User: How can a nanobody grip a site where greasy side chains lie beside acidic ones, spread over a helix and a strand whose backbone can take hydrogen bonds? The target is dynein light chain from Saccharomycetales.

Target sequence: MSTDMQEVVFNLTEKALQSYKKNAELSAYLKKEMDKQYGTTWHCIVGKNFGSFVSHEAGNFIYFYIGDRAFQLFKTS

Starting nanobody: QVQLQESGGGLVQAGGSLRLSCAASGSFYSSIYVGWYRQAPGKEREFVAGIFRTGRTTYADSVKGRFTISRDNDTVYLQMNSLKPEDTAVYYCAALDPAGLPGRPLEPYWGQGTQVTVSS

The two are predicted to dock like this:
């Protein structure tokens, strides 16, 4: 993921955490904002502990922690 | 590559205060989020406090009102007041930088840890 796109993701994540407490709301907000800014189709998973195995478009994947929560975003087709 | 070093740990009586520091080998200018975590023997590492590059802070409920995180360009601080024996742990700082390989998780940089011991 490009440095510019990472910056957008991190700013959206900080904003989401000010507005929402539930993981489902956080994931929905982030997915919708990424679809809007970068085109469909984005997916978002938010949680404390999870395993995942996904396919994604090259360069359109990020996985990081803020606090005790992990955020995973990636784009398909 | 960022290297982190914690300092300021030690032994303190309950009700006392300590100030932890986390120094980066470069600067924290590029770090989007810096967090303090702690691990007591036989327990999982837990979140304590974090600070965004914007200056916005987050706290675990167990330390809210007692601990204060702050930062400058080179150092992140954790002011710990009203310490309790339950706060005894190794404290780690971790920095999340916008640097990663395609298709890999963005891993934080961790420090080596500093021991905090609170006696009753």
């Amino acid at each position: 993921m490009s440095t510019d796109m990472q910056e957008v993701v991190f700013n959206l994540t900080e904003k989401a955490l000010q507005s929402y407490k539930k993981n489902a709301e956080l994931s929905a907000y982030l997915k919708k904002e990424m679809d809007k800014q970068y085109g469909t189709t984005w997916h978002c998973i938010v949680g404390k502990n999870f395993g995942s195995f996904v396919s994604h478009e090259a360069g359109n994947f990020i996985y990081f922690y803020i606090g005790d929560r992990a955020f995973q975003l990636f784009k398909t087709s | 590559q960022v290297q982190l070093q914690e300092s300021g740990g030690g032994l303190v009586q309950a009700g006392g205060s300590l100030r932890l520091s986390c120094a980066a080998s470069g600067s924290f200018y590029s770090s989007i989020y810096v967090g303090w975590y702690r691990q007591a023997p036989g327990k999982e590492r837990e979140f304590v406090a974090g600070i965004f590059r914007t200056g916005r802070t987050t706290y675990a409920d167990s330390v809210k009102g007692r601990f204060t995180i702050s930062r400058d360009n080179d150092t992140v601080y954790l002011q710990m007041n009203s310490l309790k024996p339950e706060d005894t742990a190794v404290y780690y700082c971790a920095a999340l930088d916008p640097a990663g390989l395609p298709g890999r998780p963005l891993e934080p940089y961790w420090g080596q840890g500093t021991q905090v011991t609170v006696s009753s």

Advisor: It has to cover nonpolar surface while leaving polar groups with partners or access to water. All structures and outcomes here are computed rather than measured, with binding changes reflecting how a structure predictor rates each variant's interface. Numbering runs sequentially along each chain, not by an antibody scheme.

User: What does Y33S do in the binder's CDR1?

Advisor: Y33S is predicted to be severely damaging. The tyrosine lies against target I66 and G67 and hydrogen-bonds to the G67 backbone. With serine, the nanobody cannot be placed reliably, perhaps because so short a side chain leaves that patch uncovered. Y33 stays.

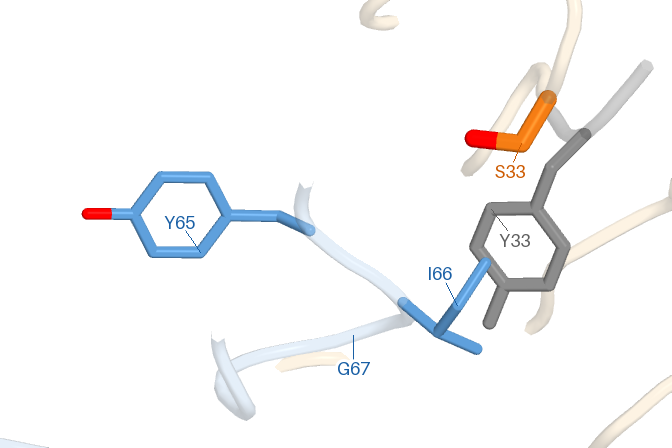
Y33S near target Y65, I66 and G67, with the old side chain gray, the new one orange and target residues blue. These views use one predicted model apiece and draw its polar contacts as dashes; the text counts only contacts that most of the models share.

User: And R56W in CDR2?

Advisor: R56W comes out ahead in the prediction and is kept. Arginine forms a salt bridge with target E14 and touches Q18. Tryptophan gives up the charge pair but touches both residues and adds target L17, suggesting that broad nonpolar coverage is worth more here.

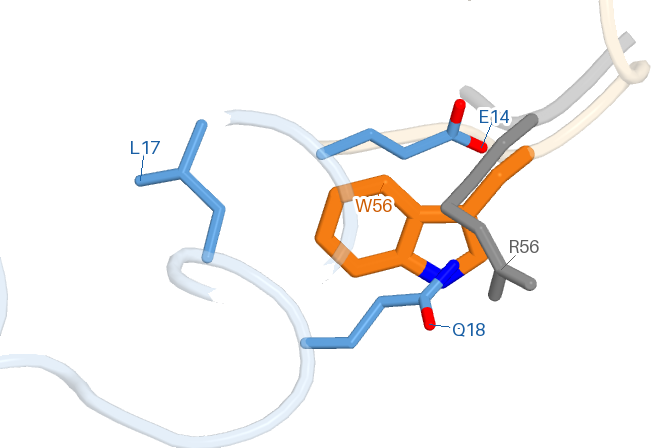
R56W beside target E14, L17 and Q18.

User: What about L106V in CDR3?

Advisor: L106V leaves predicted affinity about level. Leucine contacts target F10, I62 and F64. The shorter valine retains only I62 but makes a backbone hydrogen bond with target Y63, which may compensate. L106 remains.

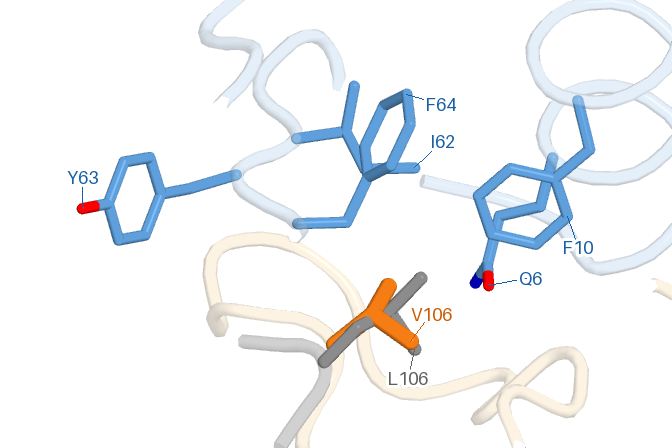
L106V among target F10, I62, Y63 and F64.

User: How does P98I fare in the same loop?

Advisor: Predicted affinity rises with P98I, so it joins R56W. Proline only grazes target T3, Q6, E7 and F10, whereas isoleucine settles against them all, probably filling space along the helix.

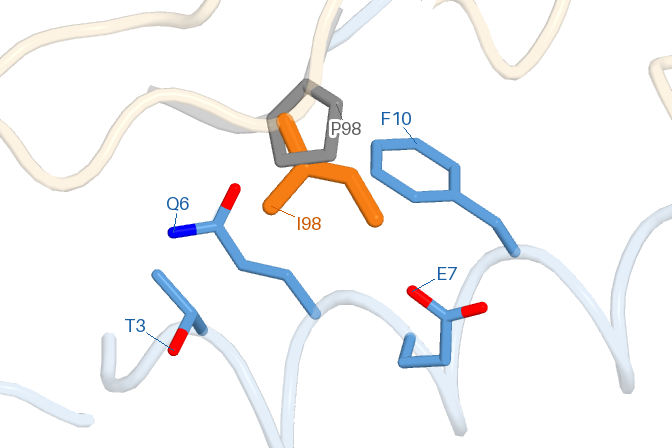
P98I facing target T3, Q6, E7 and F10.

User: What happens with F52Y in CDR2?

Advisor: The F52Y mutant is expected to be a much weaker binder and is dropped. The ring still meets target E14 and I66 but loses L17. Binder Y33 also stops packing against target G67, and binder L106 loses a backbone bond to target Y63. The added hydroxyl may fit poorly in a snug, largely nonpolar spot.

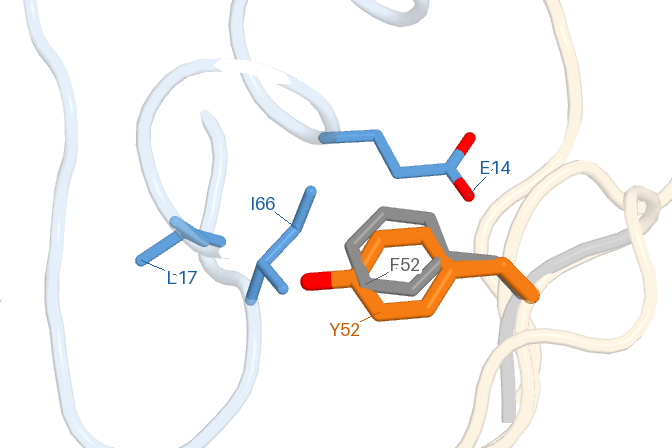
F52Y with target E14, L17 and I66.

User: And L96F in CDR3?

Advisor: L96F comes out behind in the prediction, so leucine stays. Leucine rests on target F10 and F64, while phenylalanine merely brushes Y65, and binder I98 loses target F10 too. The rigid ring is probably the wrong shape for this space.

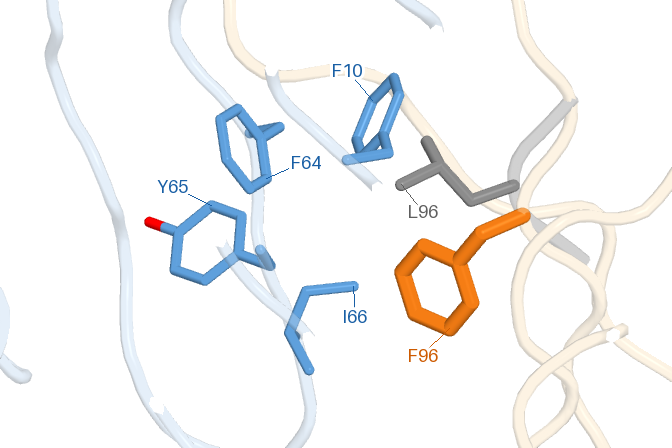
L96F near target F10, F64, Y65 and I66.

User: What does P105Y do, further along CDR3?

Advisor: P105Y is predicted to be advantageous and is carried forward. Proline hardly reaches target Y63, but tyrosine lies against both F61 and Y63, plausibly a good aromatic match. Binder G103 also gains a backbone bond with target M1, while binder R104 hydrogen-bonds to target H56 and contacts F61.

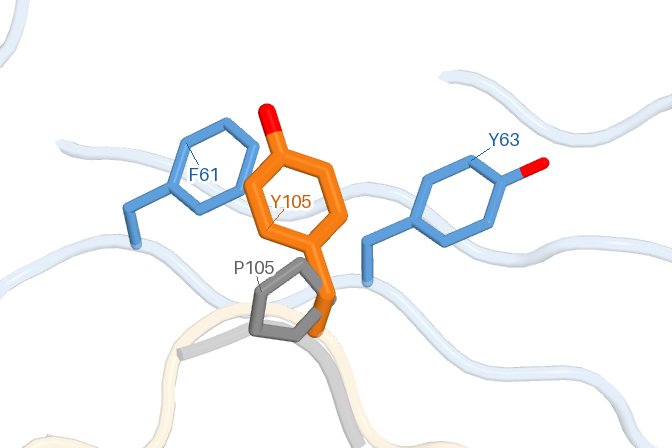
P105Y beside target F61 and Y63.

User: How about A99E in CDR3?

Advisor: A99E makes no real difference to the prediction and is not adopted. Either residue bonds to target Q6 through its backbone, so the side chain seems to matter little.

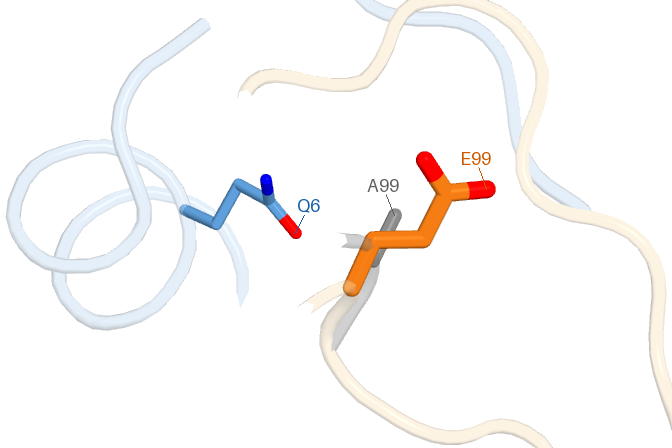
A99E next to target Q6.

User: What about L101A+G103T+R104E, all in CDR3?

Advisor: L101A+G103T+R104E is expected to be a stronger binder and becomes the best design so far. Where L101 skims target M1, A101 bonds through its backbone to target Q6. T103 preserves the backbone bond with target M1. E104 loses target H56 but keeps the F61 contact and a backbone bond with Y63. Elsewhere, binder L96 picks up target F10 and binder A99 bonds to target T3, while binder L106 leaves target I62. No single mutation can take the credit.

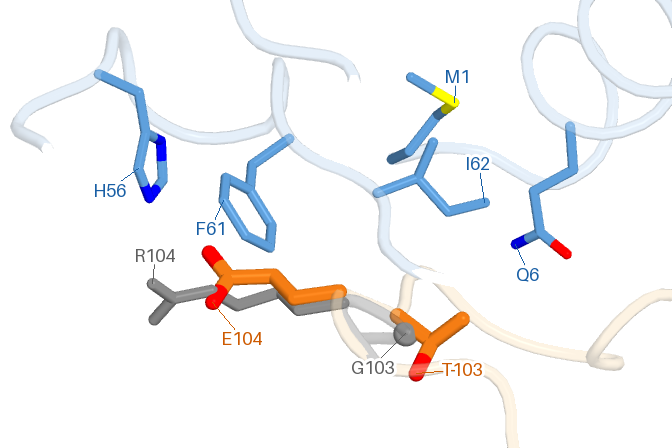
G103T+R104E with target M1, Q6, H56 and F61.

User: And Y33Q+F52A, across CDR1 and CDR2?

Advisor: Predicted affinity falls sharply with Y33Q+F52A, and neither is kept. Glutamine still touches target I66 and bonds to G67, but no longer packs against the latter. Alanine loses phenylalanine's hold on target E14 and I66. Binder Y37, L96 and I98 shed contacts too. Removing both rings probably hollows out the interface, though their shares cannot be separated.

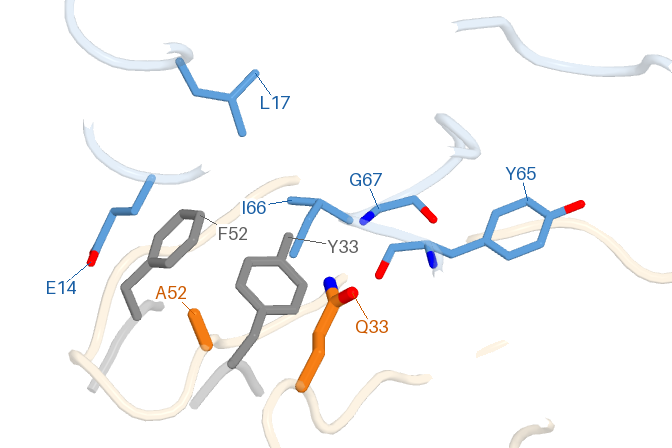
Y33Q+F52A near target E14, L17, I66 and G67.

User: What does A101G do in CDR3?

Advisor: A101G is predicted to be tolerated, without gain, so alanine stays. The bond to target Q6 persists, as it uses the binder's backbone.

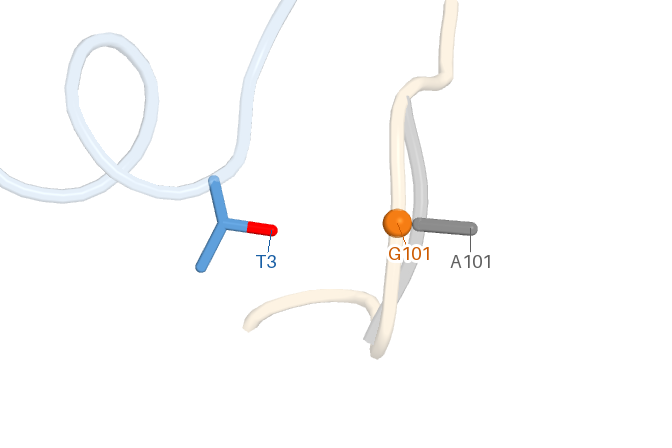
A101G near target T3.

User: How does Y33N+A101L+L106M fare?

Advisor: Y33N+A101L+L106M comes out far behind in the prediction and is discarded. Beforehand, Y33 holds target I66 and G67, A101 bonds to target Q6, and L106 meets target F10 and Y63. The mutant has no trustworthy binding arrangement, so contacts cannot assign blame, although a small polar residue at binder position 33 recalls Y33S.

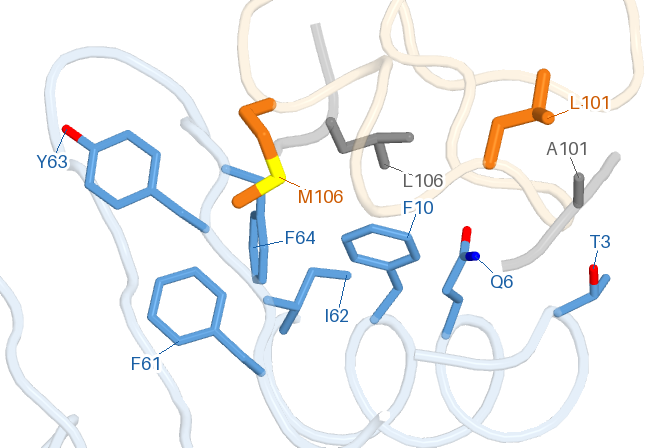
A101L+L106M laid onto the earlier design's pose, near target Q6, F10, I62 and Y63.

User: And G100P+P102G in CDR3?

Advisor: G100P+P102G raises predicted affinity, and both are kept. Like the glycine before it, P100 touches the target only lightly. G102 replaces proline's glancing contacts with a backbone bond to target M1. Binder L106 regains target I62, while binder A99 and A101 lose their bonds to target T3 and Q6, respectively. Relocating the rigid proline may improve the loop's shape, but neither mutation is tested alone.

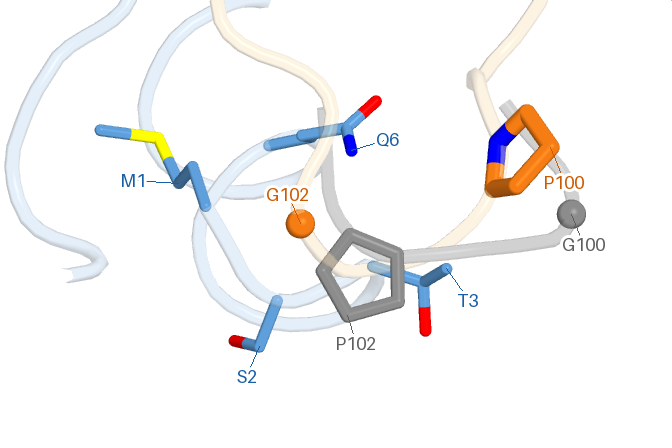
G100P+P102G beside target M1, S2, T3 and Q6.

User: What about I32V in CDR1?

Advisor: I32V roughly ties with the best design so far in the prediction. Both side chains reach target F10, so the extra carbon appears dispensable. I32 remains.

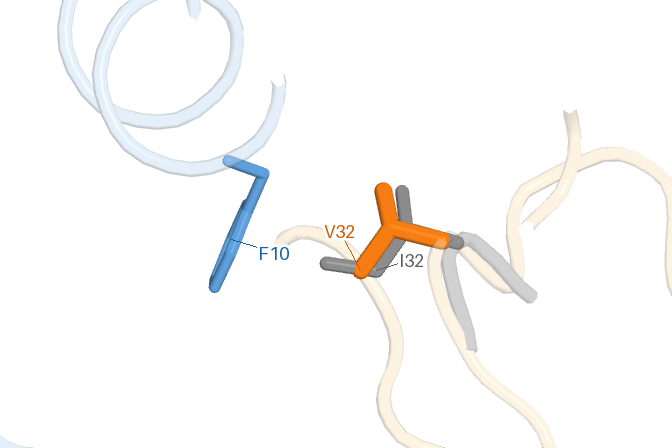
I32V next to target F10.

User: What happens with Y33I+L106F?

Advisor: Y33I+L106F is predicted to be neutral and is not adopted. Isoleucine keeps target I66 but loses G67, while phenylalanine adds target Q6 and F64 to leucine's contacts. Binder F47 gains a backbone bond to target D68, and binder F52 loses target L17. Gains may offset losses, or a sizeable hydrophobic residue may suffice at binder position 33.

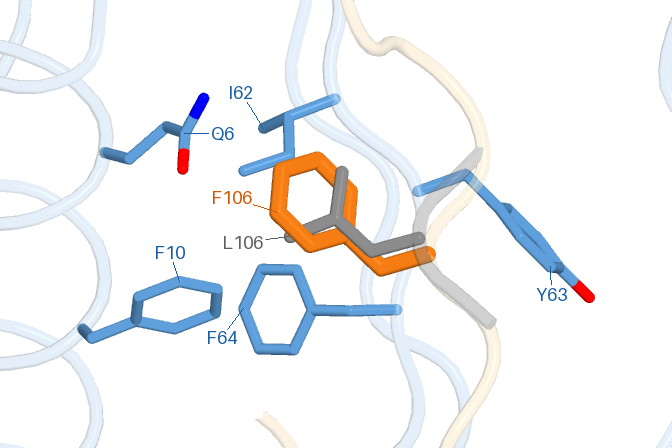
L106F among target Q6, F10, I62, Y63 and F64.

User: And T54S in CDR2?

Advisor: With T54S, predicted affinity holds steady, and threonine stays. Serine loses the packing against target E14 but keeps the hydrogen bond, suggesting that the methyl group adds little.

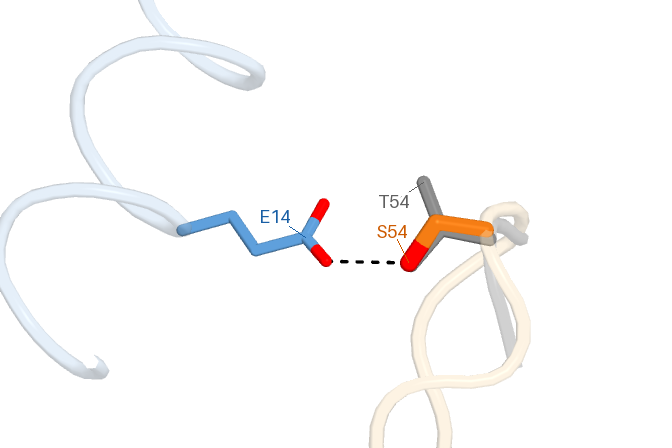
T54S beside target E14.

User: Which design leads overall?

Advisor: The one carrying R56W+P98I+G100P+L101A+P102G+G103T+R104E+P105Y. It is expected to be a much stronger binder than the start, and its interface is modelled with confidence.

Its sequence: QVQLQESGGGLVQAGGSLRLSCAASGSFYSSIYVGWYRQAPGKEREFVAGIFRTGWTTYADSVKGRFTISRDNDTVYLQMNSLKPEDTAVYYCAALDIAPAGTEYLEPYWGQGTQVTVSS

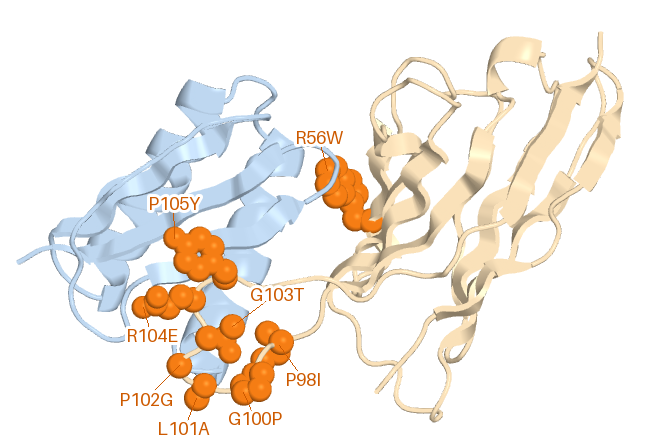
The whole final complex, with the target pale blue, the binder pale orange and side chains that differ from the start as orange spheres.

User: What does this target want from a binder?

Advisor: The predictions favor well-fitted hydrophobic coverage. Binder I32, L96, I98 and L106 surround target F10, binder F52 and W56 cover target E14 and L17, and binder Y105 meets target F61 and Y63. Binder Y33 covers target I66 and, with framework Y37, bonds to the target G67 backbone.

Polar contacts complete the modelled grip. Binder R53 pairs with target E7, and a hydroxyl at binder position 54 serves target E14. The CDR3 backbone, favored with P100 and G102 together, bonds to target M1, Q6 and Y63.

The predictions tolerate modest trimming at binder positions 32, 54, 101 and 106. They argue against a small polar residue at 33, a ring hydroxyl at 52, phenylalanine at 96, and removing the rings at 33 and 52 together.